The starting design was a 122-residue nanobody against a DUF1540 domain-containing protein from Clostridium.

Target sequence: MTKLKCDARSCAYNNDYYCCINSIQVGGKEATHKSSTCCDSFAEKTGTISNSNQTPNPHMEIACEATNCVYNEDYKCDASEVRISGDHAGKPRETECATFHYK

Starting nanobody: EVQLQASGGGFVQPGGSLRLSCAASGATLIGGKMGWFRQAPGKEREFVSAIFSSIFGIHYYADSVKGRFTISRDNSKNTVYLQMNSLRAEDTATYYCAWTEAGSDLYDPSYWGQGTQVTVSS

The two are predicted to dock like this:
Amino acid sequence: MTKLKCDARSCAYNNDYYCCINSIQVGGKEATHKSSTCCDSFAEKTGTISNSNQTPNPHMEIACEATNCVYNEDYKCDASEVRISGDHAGKPRETECATFHYK
Amino acid sequence: EVQLQASGGGFVQPGGSLRLSCAASGATLIGGKMGWFRQAPGKEREFVSAIFSSIFGIHYYADSVKGRFTISRDNSKNTVYLQMNSLRAEDTATYYCAWTEAGSDLYDPSYWGQGTQVTVSS
């Protein structure tokens, strides 16, 4: 289980810098820099998807396609702490995994 | 070339169930999200549900269908299913299977299948 902090406050699942879903997918196949990664689970707040009745979950399962990251173990993140950045993001590509470290 | 074929629509009474299928062909769909949108007459197309091809089966539901619809994936058939239970008249719509590439907005799919009609009427 990984502690997750998320700066993307525009996401429907963000509550006080924590994520309210049990798992996320980090994109970035072939990424060599954190700017080529993203939280592919990001969903901008709209009337269709809301965060009602969900509690923040600071401990996450993180699926990750960024196999060049030192923390990637068979498409799963094994880092103890992950930070997602992307203040004011409107779509997944405008976020990034700030914890990414190239092998 | 990605091709998406939706099936399983039909006529059903309120409270009934239907299972929609979306078979993908033409490319290996690695990454991204496969899901369902719907459009009722006189309304805008709206998001219903989506599922990732990740190891955790991450999925999403619109608030209007939570608890009634279940999305699932059968990797051996490259097919996504939408089990629709407790159907109501407001679920009447053309349902579209769609694929959204990684990094793209969940609400702006890259490829669309042809629609399948679901009609809930007594």

Residues are numbered sequentially along each chain, without an antibody numbering scheme. Nothing was measured: the structures were predicted, and every effect on binding is a computed judgment of the modelled interface.

In CDR1, K33 formed a salt bridge with target D40. CDR2 laid F52, I55, F56 and I58 across the target's S23–Q25 and E61–A63 strands and nearby D40 and K76. CDR3 bonded to target D40 and R93, and its Y107 rested on target T46 and I49. From the framework, Y60 met target Y13 and S41, while F47 and D63 reached target T48–S50. Each candidate was built on and compared with the parent, the best design up to then.

## Candidate 1: positions 102 and 103

A102->F with G103->S was disfavored by the calculation. In the parent, both CDR3 backbones hydrogen-bonded to target R93, and G103 also to target D40. The variant could not be placed reliably. Glycine may permit a close approach that serine hinders, but the mutations were not separated.

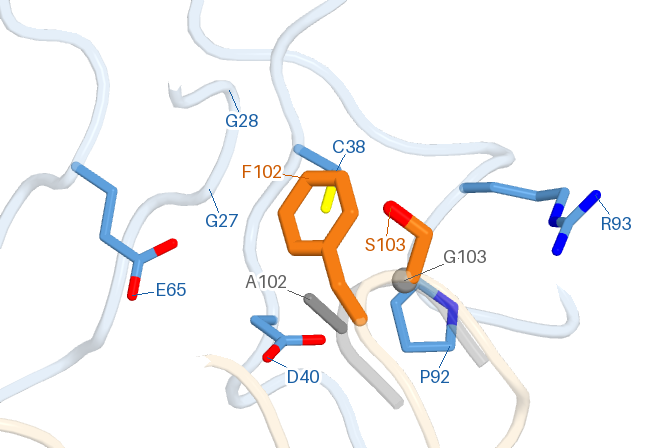
A102->F and G103->S near target D40 and R93, with old side chains gray, new ones orange and target residues blue. The close-ups each come from a single predicted structure, whose polar contacts are dashed; a bond that most other predictions lack is treated as absent in the text.

## Candidate 2: positions 31 and 33

With G31->N and K33->Y in CDR1, the modelled interface deteriorated, and its geometry became uncertain. G31 had only grazed target E65, whereas K33 had paired with target D40. Tyrosine cannot form that salt bridge, a plausible though unproven cause.

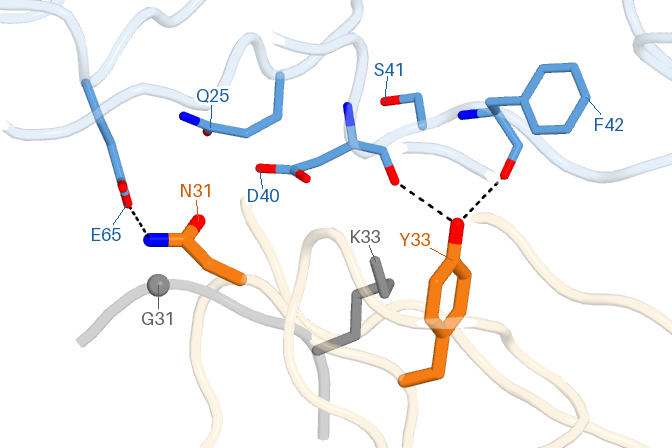
G31->N and K33->Y with target Q25, D40 and E65.

## Candidate 3: positions 106 and 107

L106->Y with Y107->H improved the modelled interface, and this became the parent. L106 had hardly reached target I49; tyrosine hydrogen-bonded to target Y13 and lay against target S41, putting both hydroxyl and ring to use. The smaller H107 kept target I49 but left T46.

The nanobody also shifted. K33, F52 and I55 gained packing on target D40, S41 and Y75 respectively, while F47 left target I49 and F56 left target E61 and I62. The credit belonged to the pair.

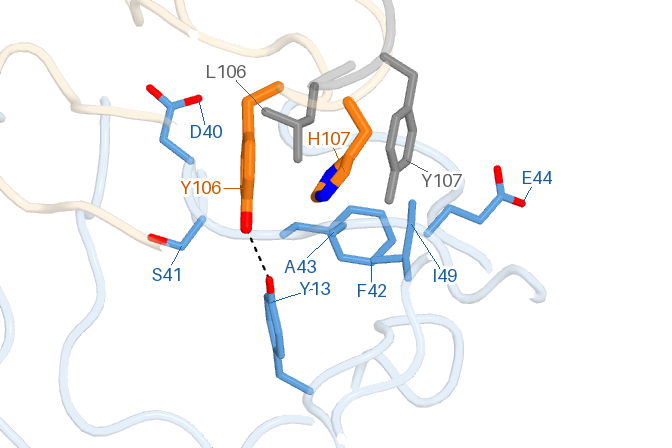
L106->Y and Y107->H among target Y13, S41 and I49.

## Candidate 4: position 110

S110->D was predicted to be harmless, with no real gain, so the parent stayed. Neither side chain made lasting contact with the target, although the A102 backbone picked up a hydrogen bond to target R93.

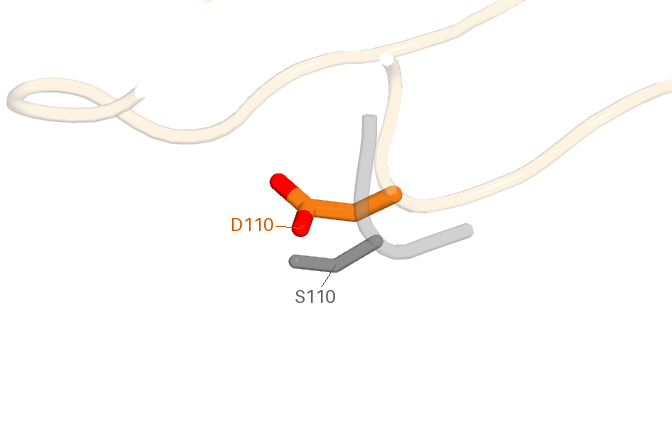
S110->D, with no target residue close enough to draw.

## Candidate 5: positions 54 and 104

The candidate carrying S54->H and S104->G was predicted to bind more weakly. S54 had hydrogen-bonded to target Q25, and S104 to target R93. Histidine might have crowded its site, or glycine loosened CDR3, but no dependable pose emerged to tell which.

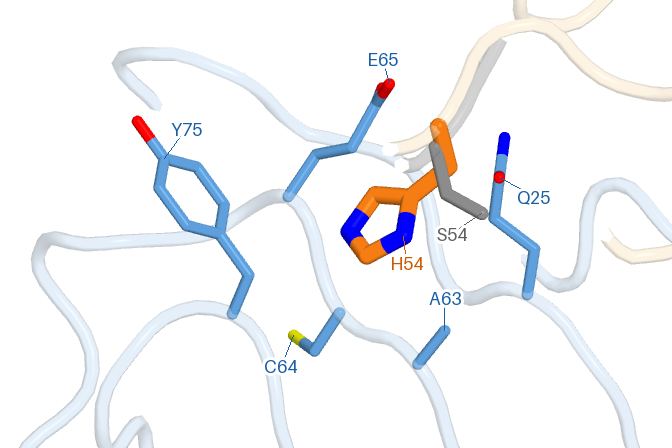
S54->H beside target Q25, E65 and Y75.

## Candidate 6: positions 30 and 52

I30->W with F52->K was strongly disfavored, and the model settled on no clear arrangement. I30 had made no stable contact, but the F52 ring had covered target Q25, D40 and S41. Losing that broad face was the likelier cause, since flexible, charged lysine offers little comparable packing.

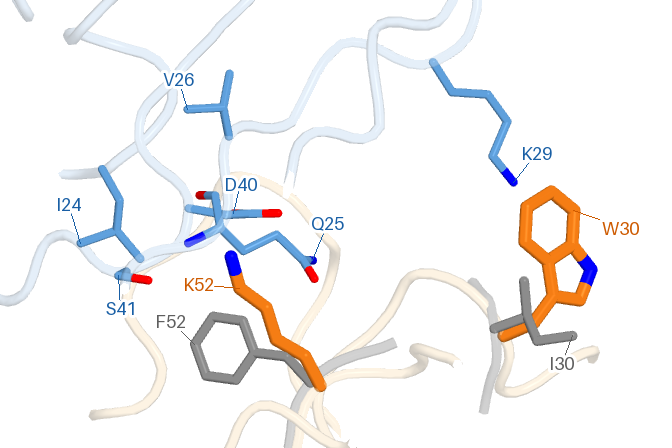
I30->W and F52->K laid onto the parent's pose, near target Q25, D40 and S41.

## Candidate 7: position 53

S53->T left predicted binding essentially unchanged and was not kept. Serine only brushed target Q25 and E65, and threonine found no steady partner, suggesting that this CDR2 side chain contributed little.

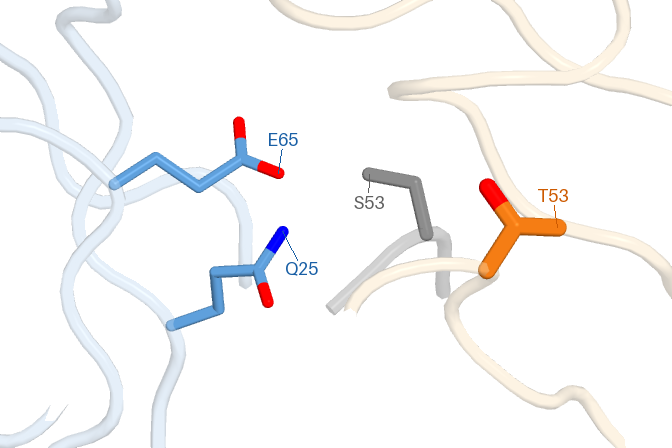
S53->T near target Q25 and E65.

## Candidate 8: positions 52 and 107

After F52->G and H107->F, the modelled interface deteriorated sharply and no pose could be trusted. Glycine removed the ring from target Q25, D40 and S41, while phenylalanine removed histidine's polar atoms beside target I49. The result echoed the earlier loss of F52, though both mutations may have mattered.

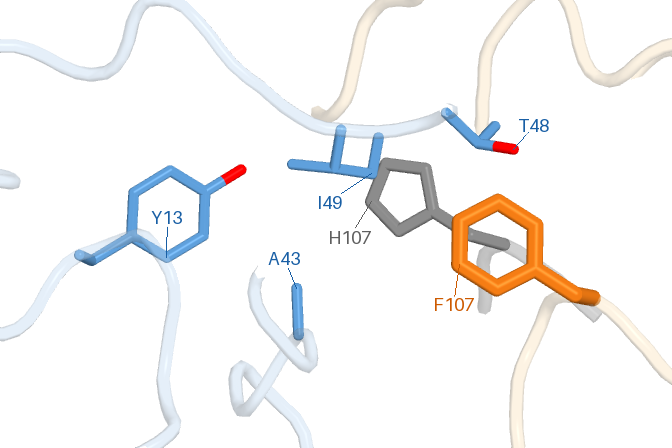
H107->F near target Y13, T48 and I49.

## Candidate 9: positions 58 and 103

I58->V with G103->L was predicted to be harmful, leaving the binding mode unresolved. I58 had rested on target A63, and the G103 backbone had bonded to target D40 and R93. This second setback involving G103 suggested little room for a side chain there, although neither test isolated it.

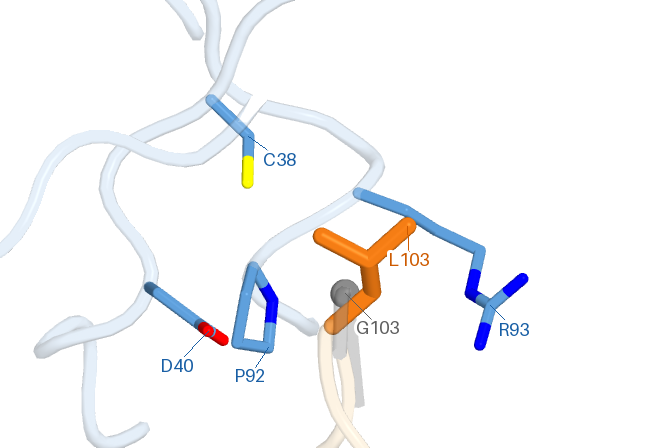
G103->L among target C38, D40, P92 and R93.

## Candidate 10: position 56

F56->L was favored by the calculation and carried forward. Phenylalanine had lain against target Y75 and K76; leucine packed on target A63 and K76. A compact aliphatic group probably fitted better between the alanine methyl and the lysine's hydrocarbon stem.

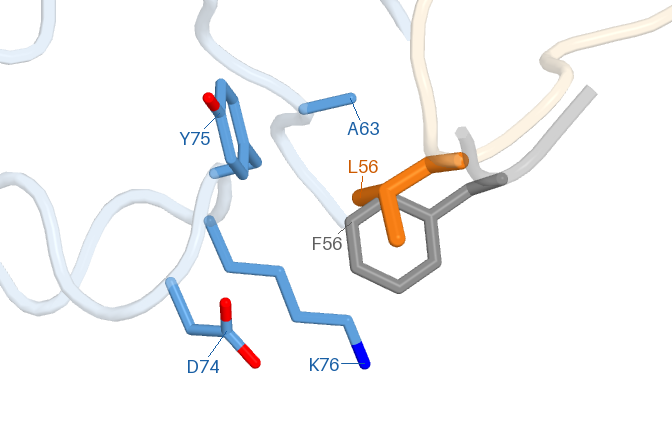
F56->L beside target A63, Y75 and K76.

## Candidate 11: position 102

With A102->Y, the nanobody was predicted to bind more tightly, making this the new parent. Alanine had scarcely met target D40 and R93. Tyrosine spread over target G27, C38 and D40, hydrogen-bonded to the target G28 backbone, and bonded through its own backbone to target R93. Glycines leave the main chain exposed, which likely suited a flat ring with a polar tip.

Elsewhere, the I55 backbone gained a bond to target E65, and K33 lost its bond to the target D40 backbone. In hindsight, G103->S looked the likelier problem in candidate 1.

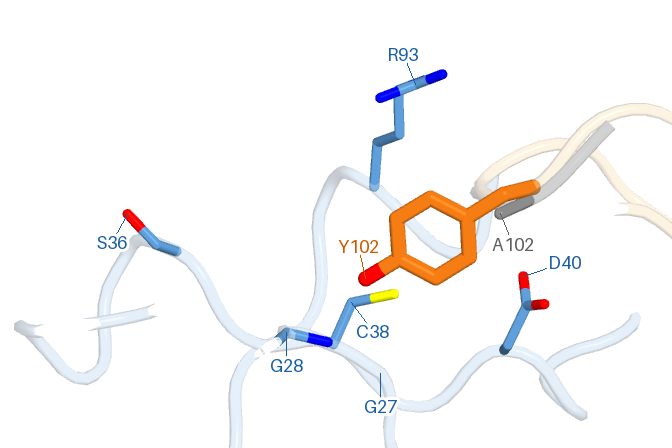
A102->Y with target G27, G28, C38, D40 and R93.

## Candidate 12: positions 54 and 55

S54->G with I55->V was predicted to be helpful, and both were kept. Glycine gave up serine's hydrogen bond to target Q25 and most of its contact with target E65. Valine preserved the backbone bond to target E65 and the packing on target Y75, while I58 gained contact with target I24. Smaller residues may have let CDR2 settle more comfortably, but the contacts did not clearly explain the gain.

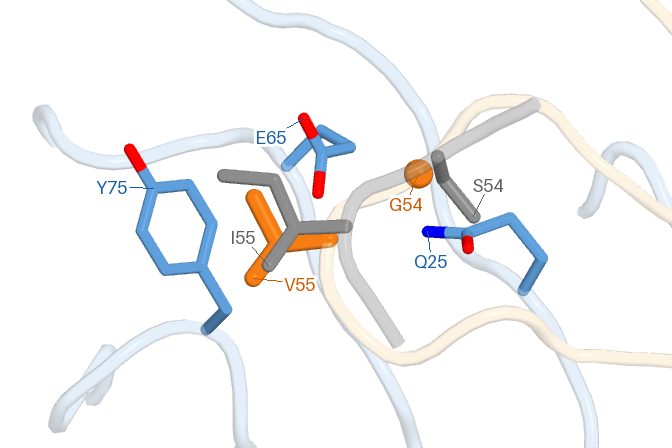
S54->G and I55->V beside target Q25, E65 and Y75.

## Candidate 13: position 105

D105->K was predicted to weaken binding greatly, and the complex lost any well-defined pose. Aspartate had sat against target A43 and hydrogen-bonded to the target E44 backbone. Lysine cannot accept such a bond, and its positive charge may have been unwelcome near target K91 and R93.

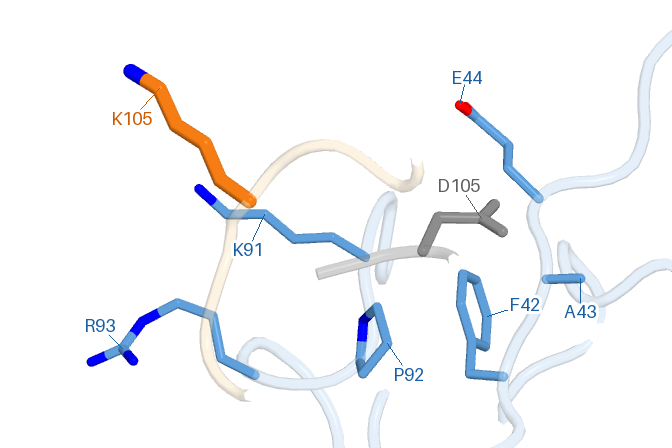
D105->K laid onto the parent's pose, near target A43, E44, K91 and R93.

## Candidate 14: position 107

The calculation heavily disfavored H107->N. Asparagine traded packing on target I49 for a hydrogen bond to target T48, and the nanobody moved. F47 reached target I49, and Y102 bonded to the target S36 and C38 backbones. However, D105 lost its hold on target A43 and E44, and K33 its packing on target D40. The new bonds apparently could not replace the seating that the histidine ring supported.

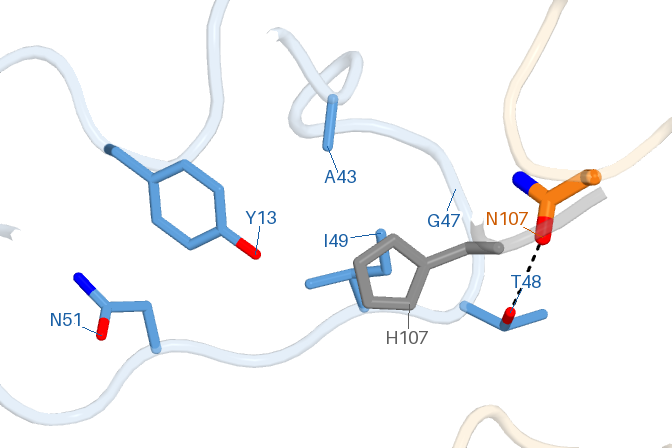
H107->N near target A43, T48 and I49.

## Candidate 15: positions 56 and 104

L56->I with S104->Q made no appreciable difference to the modelled interface, so the parent stood. Isoleucine covered target A63, Y75 and K76 just as leucine did. Glutamine, like serine, only skimmed target D40 and P92, adding a faint touch on target K91.

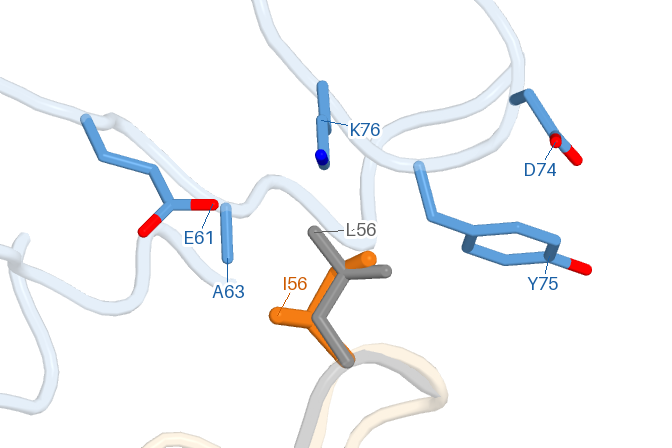
L56->I against target A63, Y75 and K76.

## Candidate 16: positions 58 and 102

I58->F with Y102->G was predicted to be very harmful. Phenylalanine kept target I24 and A63 but exchanged Q25 for S23 and E61, and L56 slipped off target Y75. Glycine surrendered the packing on target G27, C38 and D40 and the bond to G28, while K33 regained its bond to the target D40 backbone. Given tyrosine's earlier benefit, its removal probably explained much of the decline.

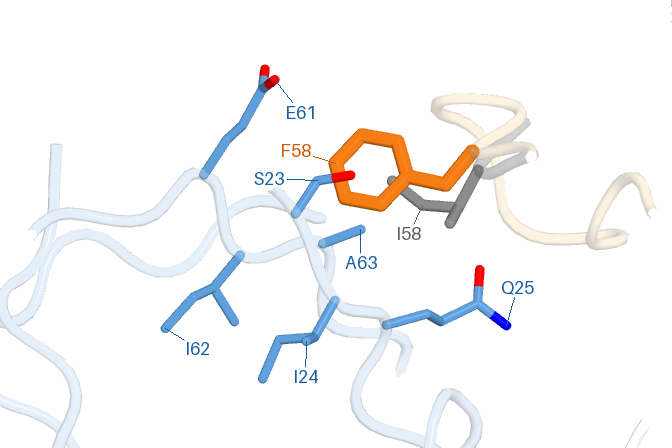
I58->F over target S23, I24, Q25, E61 and A63.

## Candidate 17: position 52

F52->W made the modelled interface deteriorate. Tryptophan still covered target Q25 and D40 and added a hydrogen bond to D40, but both it and Y106 lost contact with target S41. The larger ring seemed to disturb a snug fit.

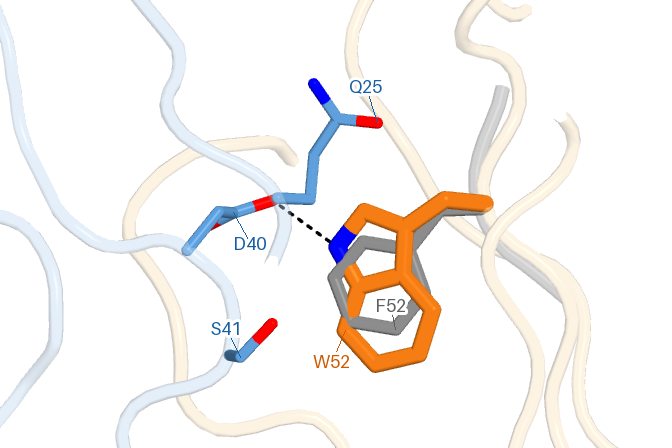
F52->W with target Q25, D40 and S41.

## The final design

Candidate 12 was the best overall, combining S54->G, I55->V, F56->L, A102->Y, L106->Y and Y107->H. Its interface was modelled with confidence, and it was predicted to bind far more tightly than the start.

Final nanobody: EVQLQASGGGFVQPGGSLRLSCAASGATLIGGKMGWFRQAPGKEREFVSAIFSGVLGIHYYADSVKGRFTISRDNSKNTVYLQMNSLRAEDTATYYCAWTEYGSDYHDPSYWGQGTQVTVSS

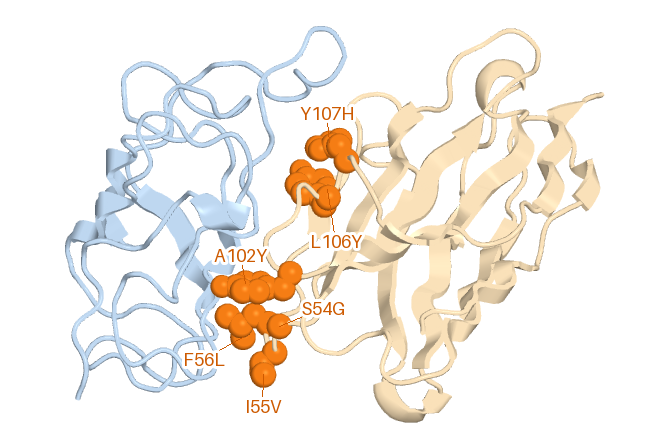
The final complex, with the target pale blue, the nanobody pale orange and side chains differing from the start as orange spheres.

## What this target wants

The predictions favored a binder centred on target D40 and S41. On the nanobody, K33 supplied the positive partner for D40, F52 a ring of fitting size, and Y60 and Y106 packing and hydrogen bonds around target S41 and Y13. In CDR3, the calculation preferred tyrosine at 102 over target G27, G28 and C38, glycine at 103 against target D40 and R93, aspartate at 105 by the target E44 backbone, and histidine at 107 on target I49. In CDR2, it favored G54 with V55, leucine or isoleucine at 56, and I58, together covering target I24, Q25, A63, Y75 and K76.

The clearest things to avoid were lysine at 105, asparagine at 107 and tryptophan at 52. Replacing K33, adding a side chain at 103, or removing the rings at 52 and 102 was also disfavored, though only tested in pairs. The mutations at 53 and 110 changed little. Extra hydrogen bonds did not raise predicted affinity when they came at the cost of established packing.